Scientist: How does a small protein grip a surface where greasy strand side chains lie among charged loops? That is the problem posed by PqqD, the bacterial peptide chaperone of pyrroloquinoline quinone biosynthesis.

The target sequence is MSPASAAAVPRVAPKARLQWDDVRNRHVLLYPEGLVILNHTGAEILGVCDGVRSLAEIVATLEQRYGASGLEPDVCALLDGLAAKGLVLYGP

The starting minibinder is ENVVVEHFKRYLREFVRAIEEDDPELLFKILREIERLFKENGLYEQKERFDEAFDELIEDNGDVEVIDFEEIFRYFEENGFTVEDFLR

Predicted structure:
């Protein structure tokens, strides 16, 4: 698991904010240069990235919520994509 | 109609200022105010054009879809989306 380990603690970067777009009925992640369009799953993932829960805890929370397994690749793909843009931070 | 033009011009000026100040919450609020302005004044064709322009600016950047605020403003300038051109 790279760059995130199961113990890594993701958080939304200070410059970004999760918001509901009531005009288009979707979630967005706002940052100074623009916004990221999120589907329901992406918004759920970012909604539990509180800088306290580890990646393992986030995956477990979502799998319990959905009654599903095997969500880690989807969670990691979103978070890594946002981390590449500096919108998600891993660690302290 | 002149009130609508003045509100739209003010929102565009505030949008540029918000870009310079790196204030994404204000930028997003301004976009919603523009759409509300169209809706409250029965300008549904203009609202539809705004929504379509917004969707056309979506960039697929890896596993995420993004919209760039400066591209939104540039789109308005290049496509005559000023209130004067818009209300012709």
């Amino acid at each position: 698991m790279s760059p995130a380990s199961a113990a890594a603690v993701p958080r939304v970067a200070p410059k970004a904010r999760l918001q509901w777009d009531d005009v288009r009925n979707r979630h967005v992640l706002l940052y100074p240069e623009g916004l990221v369009i999120l589907n329901h799953t992406g918004a759920e993932i970012l909604g539990v990235c509180d800088g306290v829960r580890s990646l393992a805890e986030i995956v477990a929370t979502l799998e319990q919520r959905y009654g599903a397994s095997g969500l880690e690749p989807d969670v990691c793909a979103l978070l890594d994509g946002l981390a590449a843009k500096g919108l998600v931070l891993y660690g302290p | 109609e002149n009130v609508v033009v003045e509100h739209f011009k003010r929102y565009l000026r505030e949008f540029v200022r918000a870009i310079e100040e790196d204030d994404p919450e204000l930028l997003f609020k301004i976009l919603r105010e523009i759409e509300r302005l169209f809706k409250e004044n029965g300008l549904y064709e203009q609202k539809e054009r705004f929504d379509e322009a917004f969707d056309e600016l979506i960039e697929d950047n890896g596993d995420v879809e993004v919209i760039d605020f400066e591209e939104i403003f540039r789109y308005f300038e290049e496509n005559g989306f000023t209130v004067e051109d818009f209300l012709r």

Colleague: It has to cover the nonpolar groups while finding partners for the charges. Every structure and outcome here is computed, with no experiment behind it. Each step makes substitutions in the parent, the best binder so far.

Scientist: What does Asn61Phe/Asp63Val do?

Colleague: It ranks lower and is dropped. Binder Asn61 and Asp63 only graze target Lys85 and Ala77, and the variant has no reliable docking. This edge may prefer polar groups, though the substitutions can't be separated.

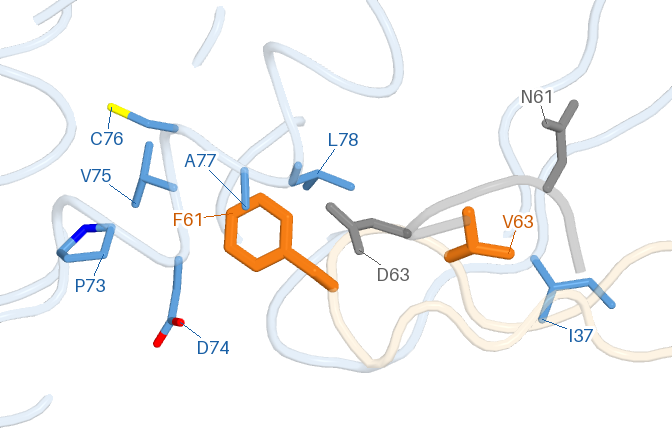
Asn61Phe/Asp63Val overlaid on the parent's pose near target Ala77 and Leu78, with old side chains gray, new ones orange and target residues blue. Only one of the repeated predictions is pictured each time, with dashes for its possible hydrogen bonds; the description keeps to bonds found in a majority of the models.

Scientist: And Ile30Val?

Colleague: It is expected to hurt, so isoleucine stays. Binder Ile30 has no lasting target contact, yet valine leaves the docking uncertain. Perhaps the missing carbon supports the binder's own fold.

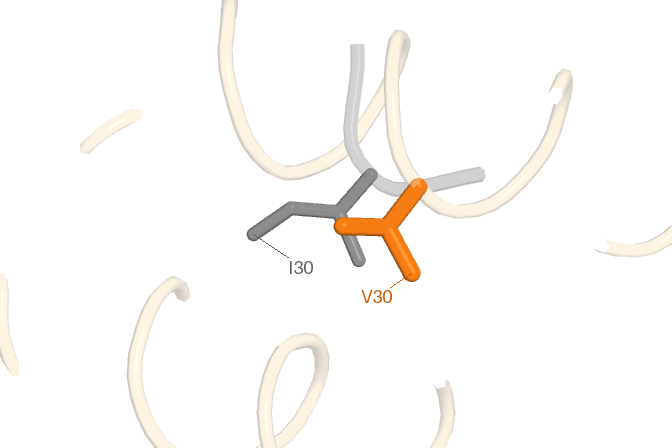
Ile30Val, with no target residue near enough to draw.

Scientist: What about Phe28Arg?

Colleague: A predicted loss, and it is discarded. The binder's ring rests on target Asp21, Val28, Leu30 and Leu35. With arginine no dependable pose emerges, plausibly because a charge suits this mostly nonpolar patch poorly.

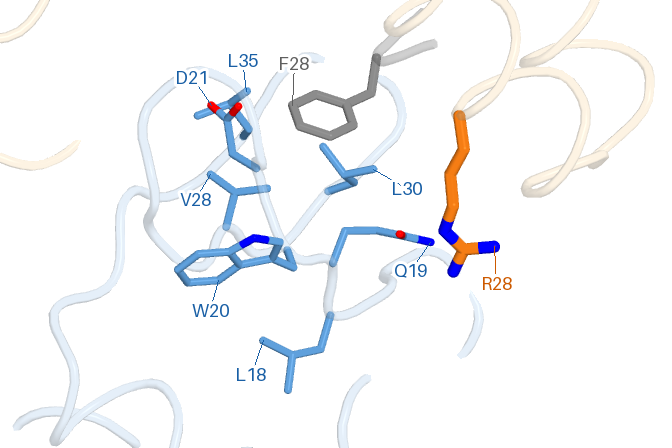
Phe28Arg overlaid on the parent's pose, by target Asp21, Val28, Leu30 and Leu35.

Scientist: How does Pro24Phe/Lys47His fare?

Colleague: It is predicted to be harmless, but no improvement, so the parent stands. Phenylalanine covers target Leu30, Tyr31 and Pro32 just as proline does, and neither residue at binder position 47 holds a contact.

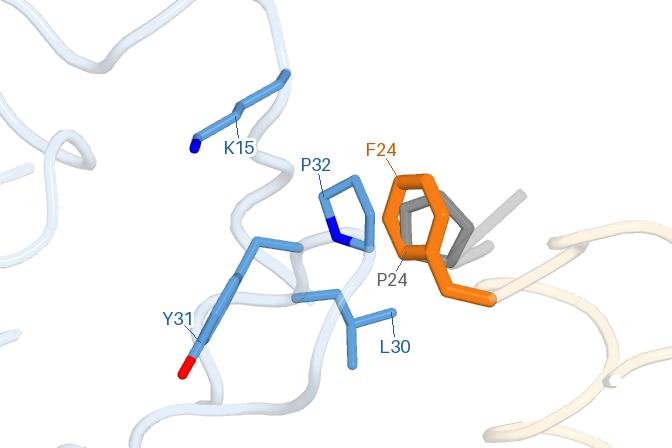
Pro24Phe beside target Leu30, Tyr31 and Pro32.

Scientist: And Phe28Leu/Ile58Arg?

Colleague: That ranks lower and is set aside, with no trustworthy placement. Leucine offers less surface than the ring, while arginine puts a charge where binder Ile58 meets target Ile37. Either could be responsible.

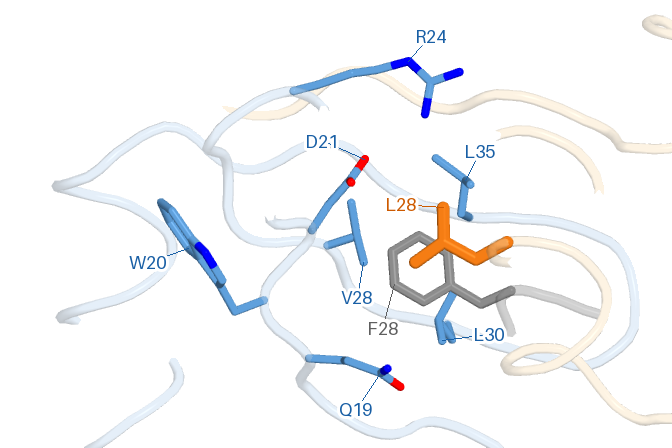
Phe28Leu near target Val28, Leu30 and Leu35.

Scientist: What comes of Lys47Phe/Val64Leu?

Colleague: A predicted gain, and both enter the parent. Binder Phe47 reaches target Val23, which lysine did not. Binder Leu64 keeps valine's contacts with target Val36 and Leu82 and extends to Gly81, while binder Phe28 adds target Gln19. Extra nonpolar burial probably helps, at either site or both.

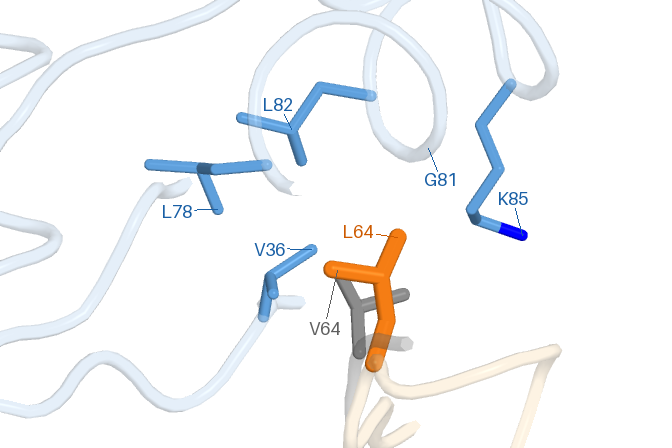
Val64Leu among target Val36, Gly81 and Leu82.

Scientist: Pro24Glu/Asp55Phe?

Colleague: It ranks far lower and is rejected, with no credible docking. Glutamate brings charge to where proline lies against target Tyr31 and Pro32, and phenylalanine removes an acid near target Arg26. Both are plausible costs.

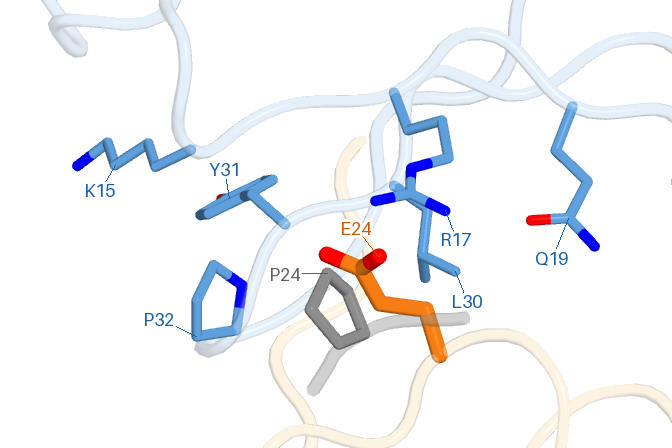
Pro24Glu near target Leu30, Tyr31 and Pro32.

Scientist: What about Glu35Asp/Glu40Asn/Asn61Asp?

Colleague: The trio is expected to help and is carried forward. Binder Asp61 forms a salt bridge with target Lys85, which asparagine only brushed. Binder Asp35 preserves the contact with target Val23 and the bridge to Arg24, while binder position 40 stays clear. The new charge pair is a likely contributor, but it isn't isolated.

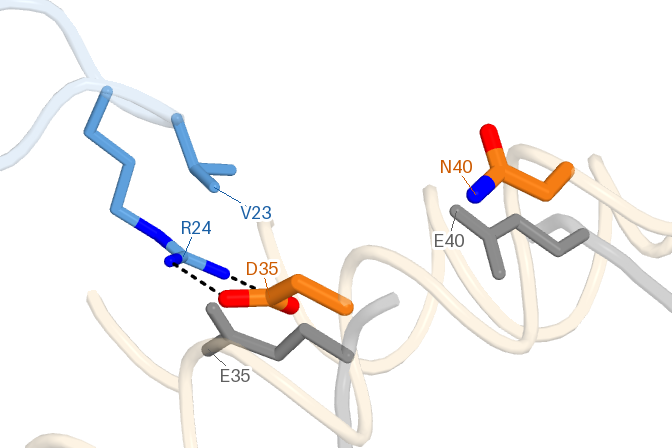
Glu35Asp/Glu40Asn, with target Val23 and Arg24.

Scientist: And Phe28Lys?

Colleague: A large predicted loss, so phenylalanine remains. Lysine makes a hydrogen bond to target Gln19 but gives up the ring's contacts, and binder Arg32 loses its bridge to target Asp21. A polar bond seems a poor trade for covering that patch.

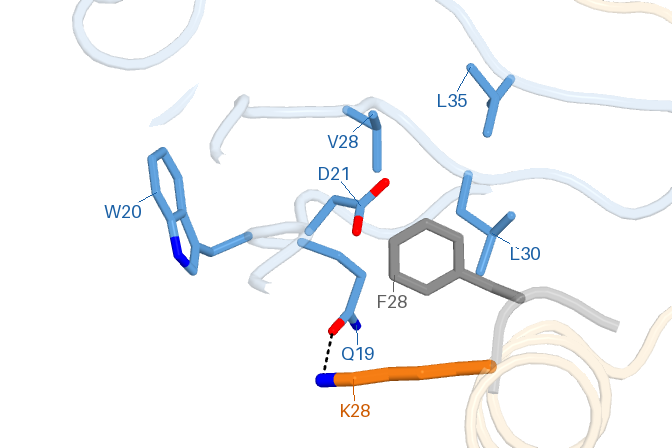
Phe28Lys among target Gln19, Asp21, Val28 and Leu30.

Scientist: How does Phe69Gly compare?

Colleague: It is predicted to be very harmful and is not kept. The backbone hydrogen bond to target Glu33 survives, but the ring's cover over target Pro32, Glu33 and Gly34 disappears. Other binder contacts loosen too, suggesting that this side chain steadies the wider interface.

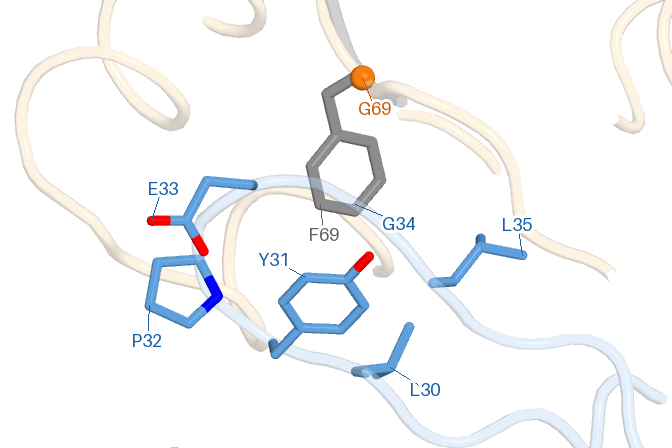
Phe69Gly beside target Pro32, Glu33 and Gly34.

Scientist: Ile58Phe/Leu64Ile/Ile67Ala?

Colleague: That ranks far lower, leaving the parent unchanged. Binder Phe58 adds target Leu35 to its contact with Ile37, but binder Ile64 no longer reaches target Gly81. Binder Ala67 keeps its backbone bond while losing isoleucine's packing against target Leu35 and Ile37. The larger ring apparently can't compensate.

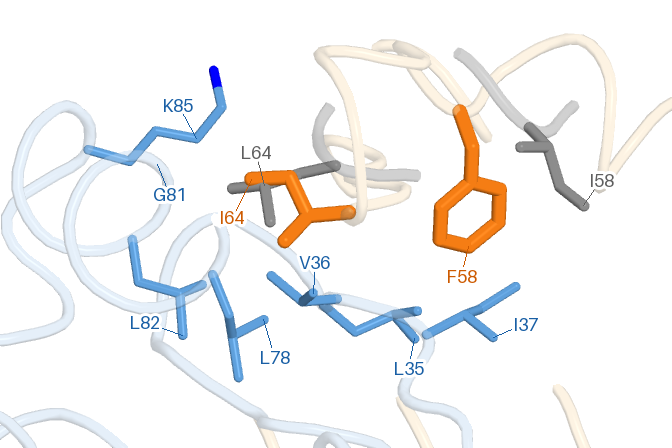
Leu64Ile and Ile58Phe, with target Leu35, Val36, Ile37 and Leu82.

Scientist: What of Phe50Val/Asp55Asn/Ile67Thr?

Colleague: It is expected to hurt and is dropped. Binder Val50 moves against target Arg24, while binder Asn55 loses a faint contact with target Arg26. Binder Thr67 holds target Leu35 but lets go of Ile37, as does binder Ile58. Uncovering that nonpolar side chain may be part of the cost.

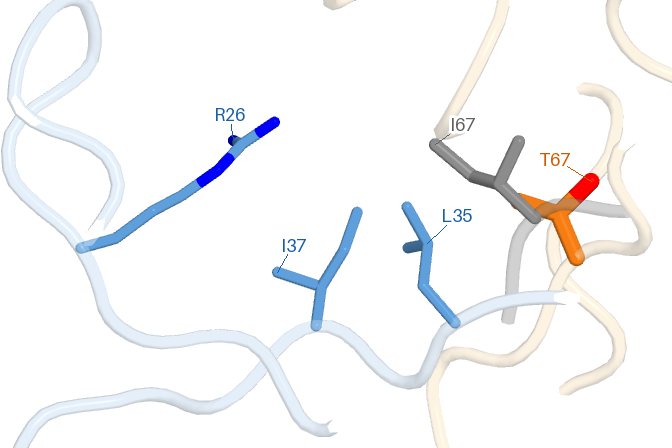
Ile67Thr near target Arg26, Leu35 and Ile37.

Scientist: And Arg32Gln/Glu65Asp/Ile67Ala?

Colleague: A large predicted loss, also discarded. Binder Gln32 replaces the salt bridge to target Asp21 with hydrogen bonds to Asp21 and Asp22. The pose shifts, and binder positions 65 and 67 lose their backbone bonds to target Ile37 and Leu35. That broken strand pairing probably matters, whichever substitution causes it.

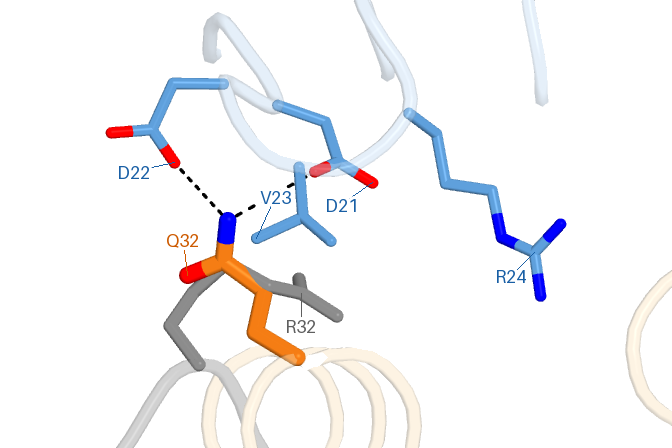
Arg32Gln beside target Asp21, Asp22, Val23 and Arg24.

Scientist: What does Lys39Leu do?

Colleague: It ranks higher and joins the parent. Neither side chain has a persistent target contact, so the interface doesn't explain it. Leucine might stabilize the binder's helix.

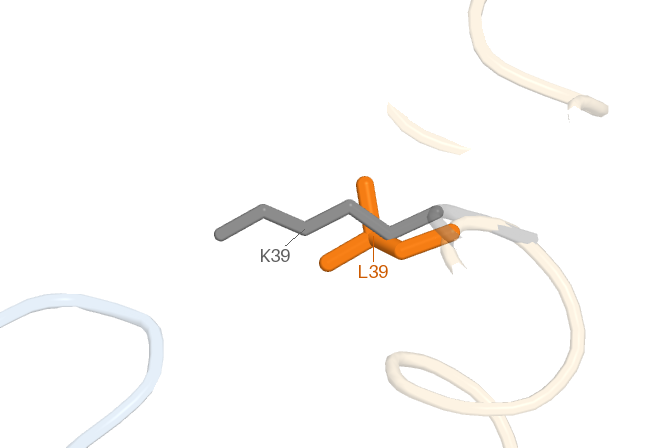
Lys39Leu, with no target residue within drawing range.

Scientist: Phe28Val/Phe50Asp/Leu64Ser/Glu65Leu?

Colleague: The set is expected to hurt badly and is rejected. No reliable pose remains. Valine shrinks the group covering target Val28 and Leu30, and serine removes nonpolar bulk from target Val36 and Leu82, but the other two substitutions may share the blame.

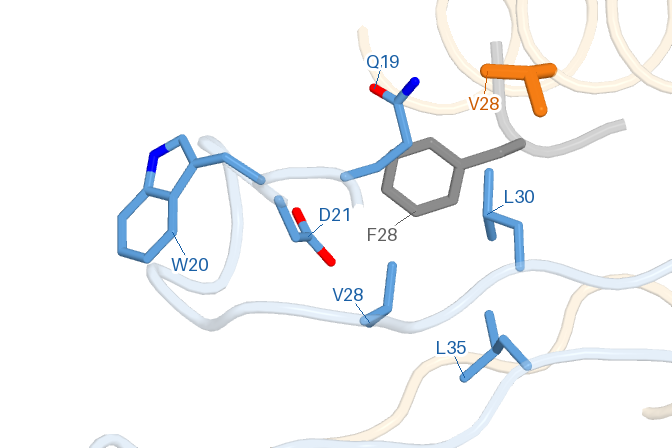
Phe28Val overlaid on the parent's pose, near target Val28, Leu30 and Leu35.

Scientist: How about Asp22Arg/Asp68His?

Colleague: It is predicted to be helpful, and both are retained. Binder Asp22 hardly reaches target Pro32, whereas arginine lies against it and forms a salt bridge with target Glu33. Binder His68 only skims that loop. Removing acids near a glutamate plausibly helps at both positions.

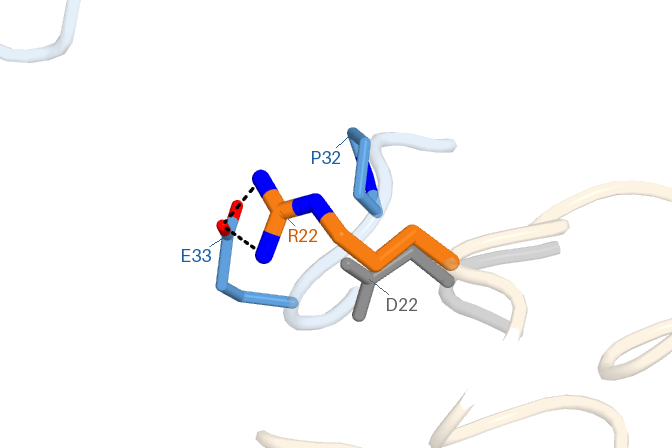
Asp22Arg with target Pro32 and Glu33.

Scientist: And Glu6Lys/Glu25Val/Arg32Lys/Phe54Leu?

Colleague: This ranks higher and becomes the parent. Binder Lys32 keeps the bridge to target Asp21 and now rests against it, though it is still near the like charge of target Arg24. Binder Val25 touches target Arg17 without glutamate's salt bridge, binder Leu54 takes over the ring's contact with target Arg24, and binder position 6 stays clear. Binder Phe28 also loses target Leu35, so the contacts don't readily explain the gain.

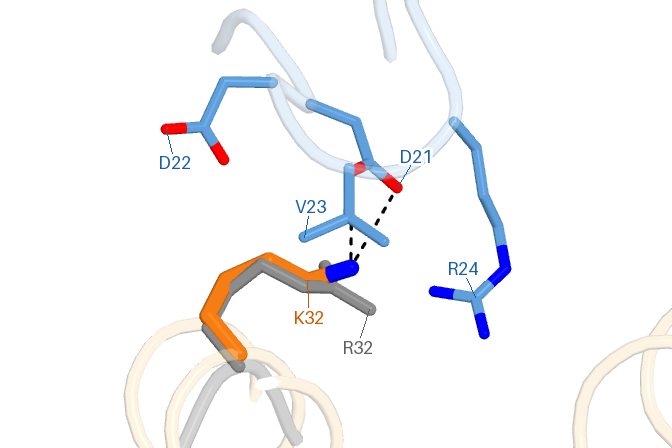
Arg32Lys beside target Asp21 and Arg24.

Scientist: Which design comes out best overall?

Colleague: That one, which ranks far higher than the start and has a confidently predicted interface.

Its sequence is ENVVVKHFKRYLREFVRAIEERDPVLLFKILKEIDRLFLNNGLYEQFERFDEALDELIEDDGDLEVIHFEEIFRYFEENGFTVEDFLR

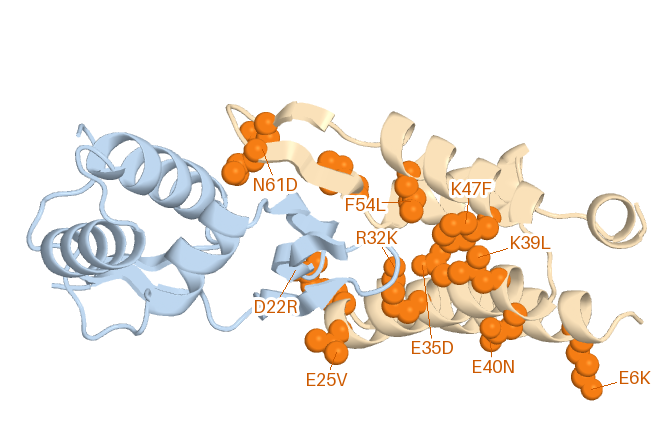
The whole final complex, with the target pale blue, the binder pale orange and side chains that differ from the start as orange spheres.

Scientist: So what does this target want?

Colleague: The predictions favor a paired strand flanked by nonpolar side chains. Binder positions 65, 67 and 69 make backbone bonds to target Ile37, Leu35 and Glu33. Binder Phe28 covers target Val28 and Leu30, and binder Phe69 covers the loop from target Pro32 to Gly34. Those rings have the clearest support, since single substitutions of either rank lower.

From combined steps, they also favor binder Ile58 and Ile67 over target Ile37, binder Leu64 against target Val36 and Leu82, binder Phe47 on target Val23, and a nonpolar residue at binder position 24. Around the rim, they favor binder acids at 35 and 51 for target Arg24 and at 61 for target Lys85, with binder bases at 22 for target Glu33 and at 32 for target Asp21.

They argue against putting positive charge at binder position 28, trimming the nonpolar anchors or disturbing the strand pairing. Positions away from the target need care too, with isoleucine favored at binder position 30 and leucine at 39.